The target is the bis(5'-nucleosyl)-tetraphosphatase (symmetrical) of Bacillus.

Target sequence: MLYKEIYSFSPTGKIENDIKDFLLKYNQKPTYKHSIRVANEARKIAKMFYEDEEKAAIAGYLHDISAIFPNEVRIVVAEEFGIEILEEERKFPMIIHQKLSRVIAKEIFKVHDEETLNAICCHTTLRKHATKMDLVLFVADKIEWDQNGTPPYLVEVKKGLEKSLEHAAFAYISYLWDRKDTLKVLHPWLEDAYWQLKEIVE

Starting nanobody, numbered sequentially: QLQLVESGGGLVQAGGSLRLSCTASGSTLAMGWFRQGPGKEREFVAYIITSDGSTYYADSVKGRFTISRDNAKNTLYLQMNSLKSEDTAVYYCAAVILEDNVIRVVWGKGTRVTVSS

The predicted pose of the binder on its target:
Amino acid sequence: MLYKEIYSFSPTGKIENDIKDFLLKYNQKPTYKHSIRVANEARKIAKMFYEDEEKAAIAGYLHDISAIFPNEVRIVVAEEFGIEILEEERKFPMIIHQKLSRVIAKEIFKVHDEETLNAICCHTTLRKHATKMDLVLFVADKIEWDQNGTPPYLVEVKKGLEKSLEHAAFAYISYLWDRKDTLKVLHPWLEDAYWQLKEIVE
Amino acid sequence: QLQLVESGGGLVQAGGSLRLSCTASGSTLAMGWFRQGPGKEREFVAYIITSDGSTYYADSVKGRFTISRDNAKNTLYLQMNSLKSEDTAVYYCAAVILEDNVIRVVWGKGTRVTVSS
């Protein structure tokens, strides 16, 4: 089983140190740096909207923890965990990382808080009936993106945050929706989130 | 460096069968097959786990393709039955290795399978 290697990791319970040790062990220093930035942003947004800052930070630290698996093996690892894989995810396995990160957070890092786990599980696509924590992590991840330069949607996402978490999330999803012809796949969770947020925001 | 040598591709009529082989020069965590059809992205076909022999298949090939491994020869096989025109692709052997604590995928050069009507 491919995931057997990661079960040899023994967390100490100090989550930030444990995440650093895990990601550096598997030579994922850029992901570690990104996860710190997202955790700090998620904590800030959670404070702004009276959500649990510590849960938000933990979700940020762990949201990309499955980066140790290259895209080519994510389908196999997901099947070993019994995770349902959508056809869109089979076509574009990168998206599976959100589901895999939930499992690693639970099984390796012993996170049992469902609010945190669910936020991790949809942090790329969001979902229908998103919780406030889902929105906090989603928005934090898009602000502190893992690419070079400034996100092209950043101004509109920050304007949205002045109104609500939902306005901020919709600013990002609208940006993608207007350009959906350029996406490799349109994930059904993202589509569901678009229509629901549109009804809320507009 | 891990080397992968594929063989067994060719031209076959729809409904026919082919067997692909891939020999690895060293240890692997898993091995599998991917394929790339004309004008398409490379897609997963089948995988086998080295340690316990567990197998995984893409839905499009379940029931028609069988992946297996001869541990003594360090050779991966893909038995392809009931072939369809949409199975036409270059088939790539892939191996998952752990190198300096990094999980990496090593690719073969590919072998062409053409299914004629």

All structures and effects described here are computed rather than measured, and real binding may differ.

In the presence of Ser51Asp, predicted binding appears diminished relative to the starting nanobody, which serves as the reference. Ser51, in CDR2, only grazes target Met1, whereas aspartate hydrogen-bonds to that residue's backbone and forms a salt bridge with target Lys4. These added contacts do not explain the decline.

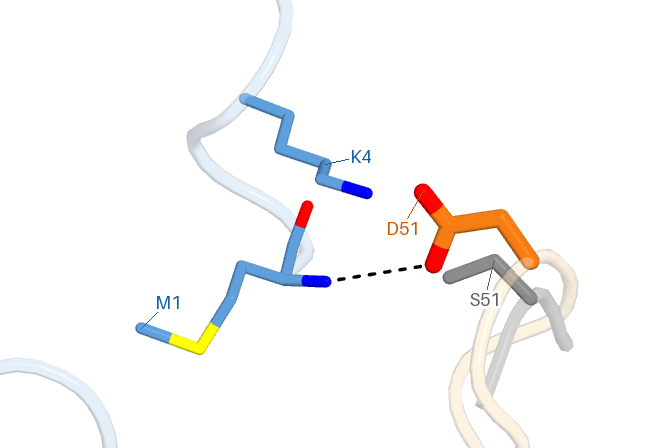
Ser51Asp beside target Met1 and Lys4, with the old side chain gray, the new one orange and target residues blue. The close-ups each come from a single predicted structure, whose polar contacts are dashed; some don't hold up in repeat predictions, and the text doesn't count them.

The Leu29Glu mutant is assessed next, and its modelled binding is weaker than that of the reference. Leu29, in CDR1, rests against target Leu2, while the mutant cannot be placed with confidence. A carboxylate is probably a poor partner for this hydrophobic side chain.

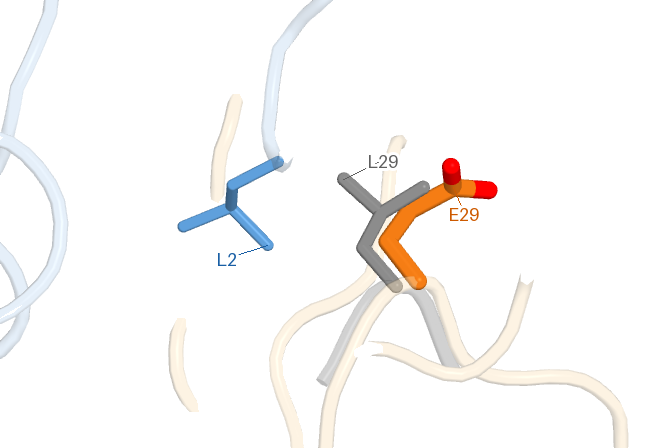
Leu29Glu beside target Leu2.

As a result of Asn101Glu, much predicted affinity is lost. Asn101, in CDR3, makes only light contact with target Lys25 and Tyr26, yet the mutant has no reliable pose. The asparagine may matter more for loop shape than for direct contact.

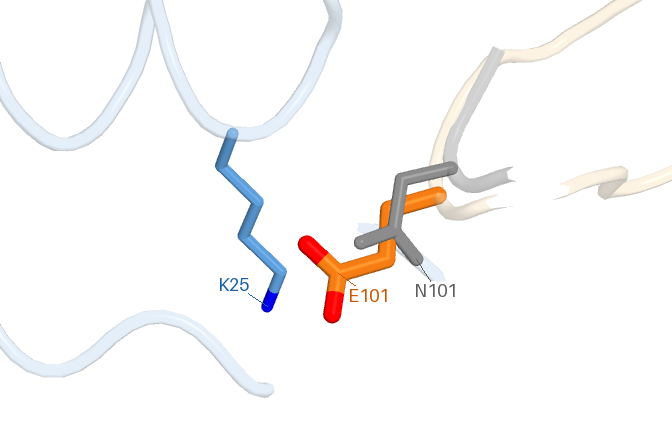
Asn101Glu near target Lys25.

The Leu98Phe mutant looks like an improvement in the predictions and becomes the reference. In CDR3, Leu98 lies against target Glu5, whereas phenylalanine meets target Tyr26, plausibly a favorable pairing of aromatic rings. Elsewhere, binder Tyr47 gains a hydrogen bond to the backbone of target Glu72, and binder Ile49 loses its packing against target Leu2.

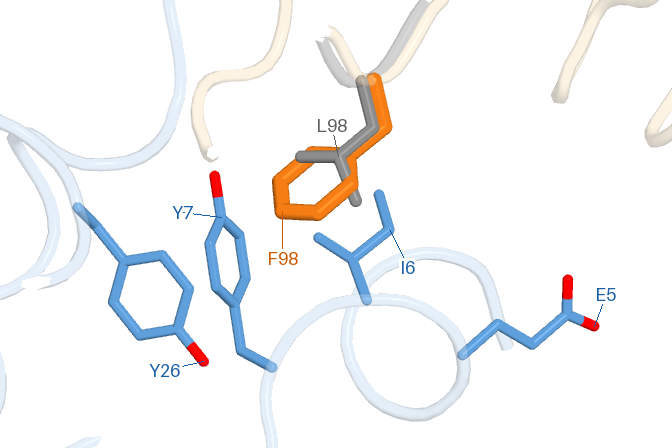
Leu98Phe with target Glu5, Ile6, Tyr7 and Tyr26.

With Ser51Arg, computed binding appears greatly diminished. Serine has no persistent contact in the reference, and arginine only skims target Glu5. The interface rearranges: despite some new packing, binder Leu29 and Phe34 lose their contacts with target Leu2 and Glu72, and binder Glu41 loses its salt bridge to target Lys184. The long side chain may force this shift.

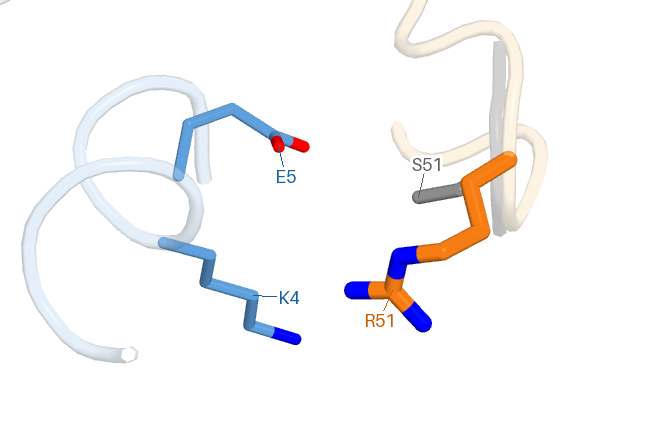
Ser51Arg near target Lys4 and Glu5, with the old binder superimposed on the new pose.

For the Phe98Thr mutant, expected binding is weaker than that of the reference. Threonine finds no lasting partner, probably because it is too short to reach target Tyr26. Binder Leu29, Phe34 and Glu41 lose the same contacts as with Ser51Arg, although binder Phe44 and Ile49 gain packing.

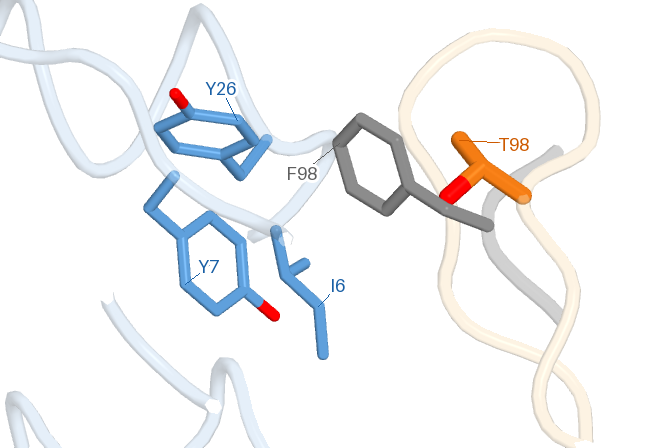
Phe98Thr with target Ile6, Tyr7 and Tyr26.

As a result of Val96Ile, predicted affinity is lost. At the start of CDR3, valine contacts target Val73, and isoleucine also reaches target Leu2. However, binder Phe34 and Tyr47 lose their interactions with target Glu72, and the binder's Glu41 salt bridge breaks, suggesting that the extra bulk disturbs the wider fit.

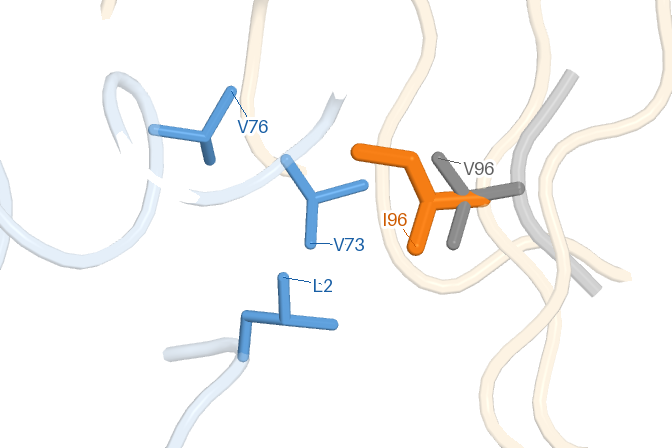
Val96Ile among target Leu2, Val73 and Val76.

The Phe98Ala mutant looks like a step backward in modelled binding. Alanine offers no stable contact in place of the ring's packing on target Tyr26. Binder Phe44 and Tyr56 also part from target Ile75 and Val76, and binder Tyr47 loses its hydrogen bond, so the ring may help seat the whole nanobody.

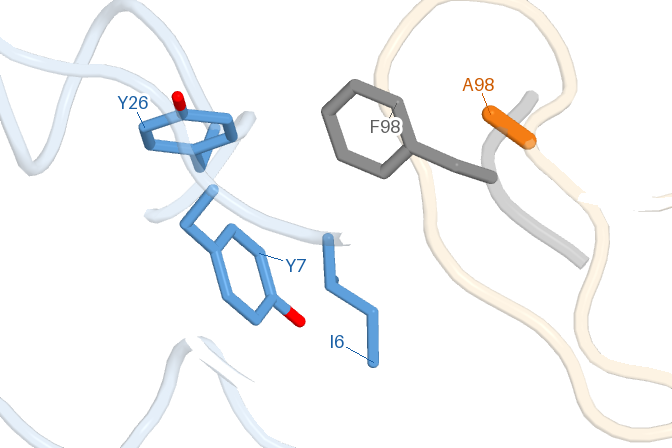
Phe98Ala with target Ile6, Tyr7 and Tyr26.

In the presence of Ser51Gln, predicted binding appears essentially unaffected, and serine is retained. Glutamine brushes target Met1 and Lys4, where serine has no regular partner. This peripheral site seems to tolerate a neutral polar side chain better than either charged one tested.

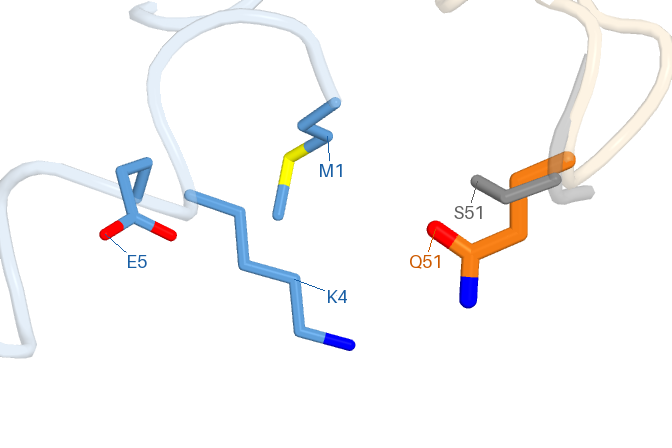
Ser51Gln near target Met1, Lys4 and Glu5.

For the Asn101Gly mutant, computed binding is far weaker than that of the reference. Asparagine lightly touches target Lys25, Tyr26 and Asn27, while the mutant yields no dependable placement. Glycine may leave CDR3 too flexible to hold its binding shape.

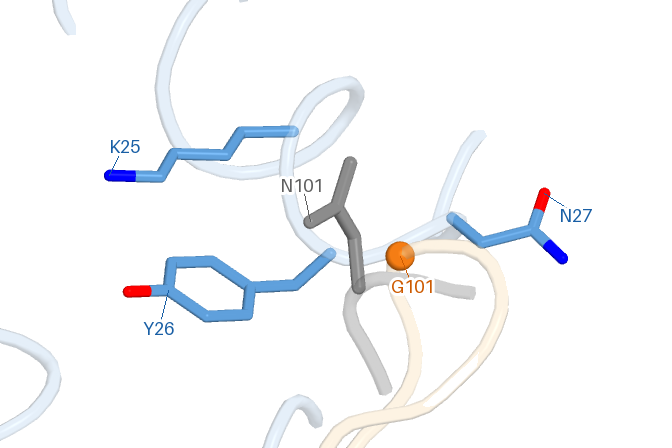
Asn101Gly near target Lys25, Tyr26 and Asn27.

As a result of Asn101Leu, expected affinity falls sharply. The light contacts with target residues 25 to 27 again give way to an uncertain pose. Leucine is close to asparagine in size, which suggests that the amide or asparagine's backbone preferences matter more than volume.

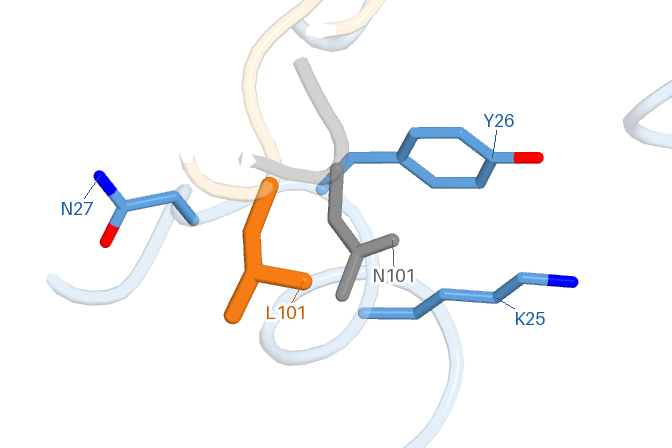
Asn101Leu near target Lys25, Tyr26 and Asn27.

The Tyr56Arg mutant looks like a setback in the predictions. Tyr56, on the strand following the CDR2 loop, spans Val76, Glu79 and Glu80 of a target helix. Arginine packs only against target Glu79, with which it forms a salt bridge, and binder Phe34, Glu41 and Phe44 each lose a contact. One charge pair apparently cannot replace the ring's broad coverage.

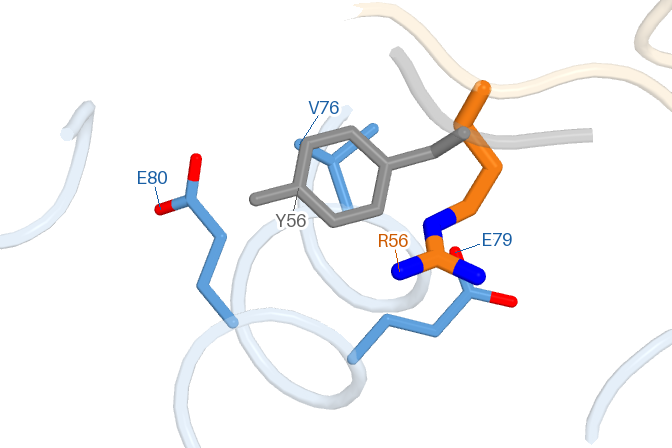
Tyr56Arg against target Val76, Glu79 and Glu80.

With Val102Ile, modelled binding appears about the same, and the change is not kept. Both side chains at this CDR3 position lie against target Asn27, so extra hydrocarbon seems to offer little to that polar partner.

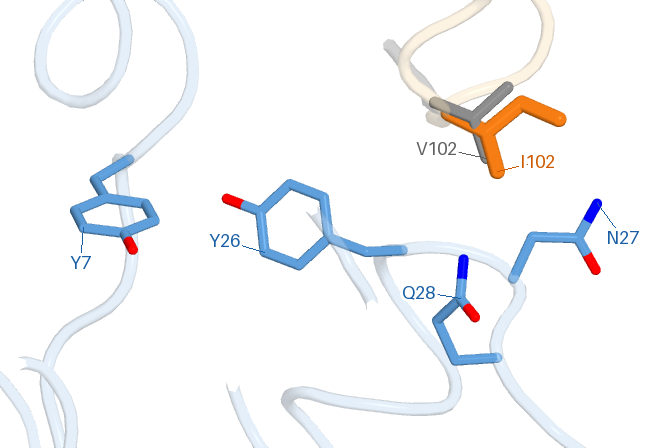
Val102Ile with target Tyr7, Tyr26, Asn27 and Gln28.

The Phe98Met mutant is assessed next, and its predicted binding is weaker than that of the reference. Methionine gives up the packing on target Tyr26 and merely grazes target Glu5, while binder Tyr47 loses its hydrogen bond. A flexible hydrophobic chain seems an inadequate substitute for a flat ring.

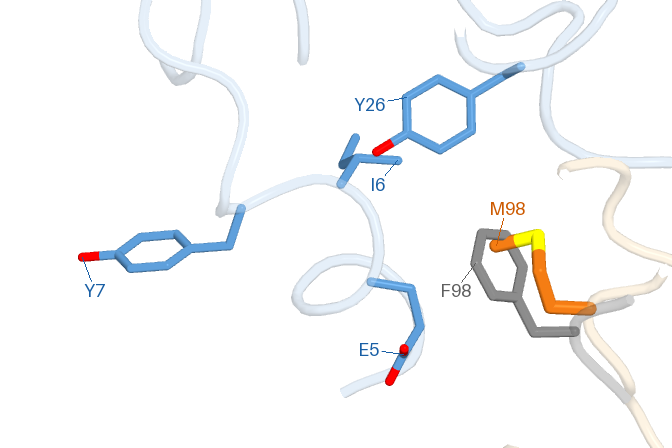
Phe98Met with target Glu5, Ile6, Tyr7 and Tyr26.

As a result of Val105Gly, a great deal of computed affinity is lost. Val105, late in CDR3, only skims target Pro70, Glu72 and Val73, but without it the binder cannot be placed reliably. Its branched side chain may brace the base of the loop.

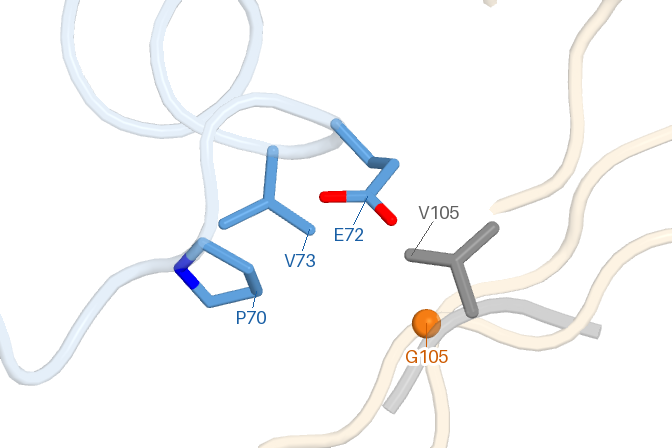
Val105Gly near target Pro70, Glu72 and Val73.

The Val105Met mutant looks like a large step backward in predicted binding. Methionine presses more closely than valine on target Glu72 and Val73, but the binder loses its Glu41 salt bridge, its Tyr47 hydrogen bond and the packing of its Tyr56 on target Val76. Together with the glycine result, this suggests a narrow tolerance for size and shape.

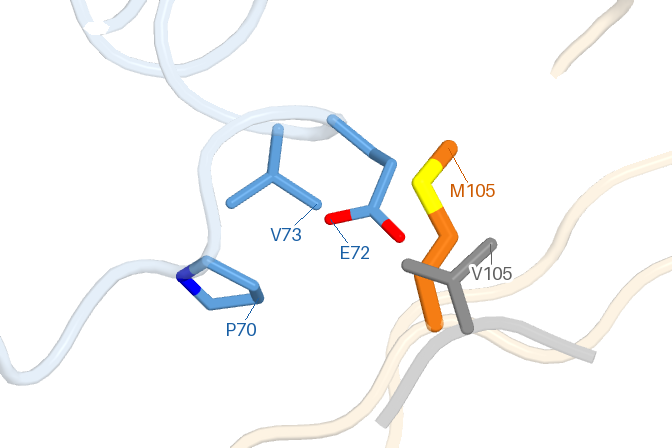
Val105Met near target Pro70, Glu72 and Val73.

In the presence of Val102Thr, predicted binding appears enhanced, and this mutant, which retains Phe98, becomes the reference. Valine simply rests against target Asn27, whereas threonine hydrogen-bonds to it. Since isoleucine makes little difference, the benefit probably comes from offering the amide a hydroxyl while keeping valine's shape.

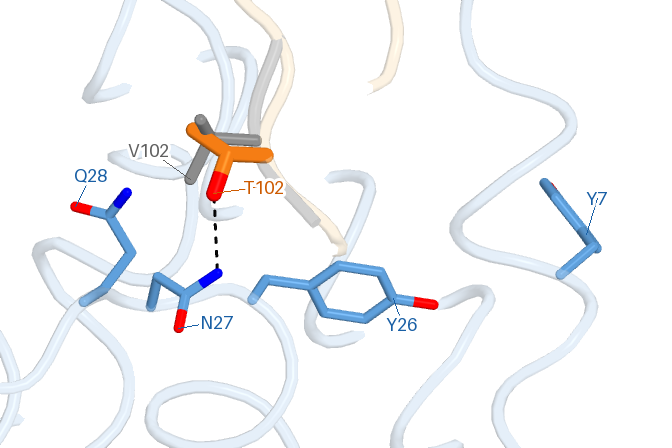
Val102Thr with target Tyr7, Tyr26, Asn27 and Gln28.

When Asn101Gly is assessed with Thr102 in place, modelled binding is far weaker than that of the new reference. Glycine keeps the faint contacts with target Lys25, Tyr26 and Asn27, but binder Tyr47 and Phe98 lose their packing on target Val73 and Glu5. These indirect losses are consistent with a structural role for asparagine.

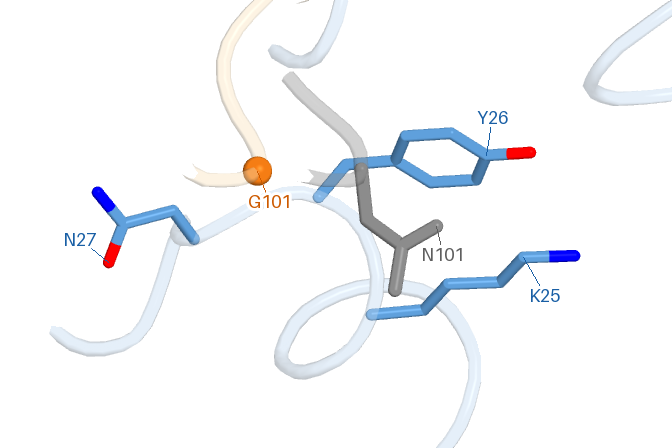
Asn101Gly in the Thr102 background, near target Lys25, Tyr26 and Asn27.

The best design overall is Leu98Phe+Val102Thr. It is predicted to bind far better than the starting nanobody, with moderate confidence in the modelled interface.

Final sequence: QLQLVESGGGLVQAGGSLRLSCTASGSTLAMGWFRQGPGKEREFVAYIITSDGSTYYADSVKGRFTISRDNAKNTLYLQMNSLKSEDTAVYYCAAVIFEDNTIRVVWGKGTRVTVSS

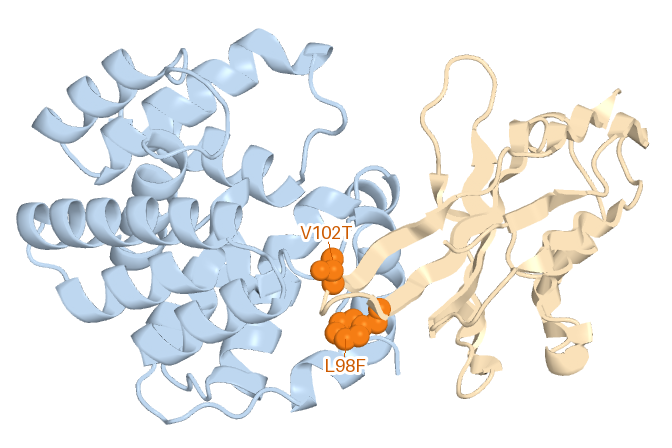
The final complex, with the target pale blue, the binder pale orange and the Leu98Phe+Val102Thr side chains as orange spheres.

The predictions favor a binder that covers the target's helical surface from Glu72 to Glu80 with aromatic side chains, here Phe34, Phe44, Tyr47, Tyr56 and Trp107, although only Tyr56 is tested directly. Binder Leu29, Ile49 and Val96 supply hydrophobic packing around target Leu2, and binder Ile103 covers target Phe69 and Pro70. Binder Glu41 and Asp59 form salt bridges with target Lys184 and Arg90, though Asp59 also lies near the like charge of target Glu87. In CDR3, the preferred residues are an aromatic ring at 98 against target Tyr26, a small hydrogen-bonding side chain at 102 for target Asn27, asparagine at 101, and compact valines at 96 and 105.

The predictions disfavor an acid at binder position 29, either charge at 51, loss of the ring at 56 or 98, added bulk at 96, and every replacement tried at 101 and 105. They favor new contacts that preserve the wider fit, and they caution against treating a lightly contacting residue as free to change.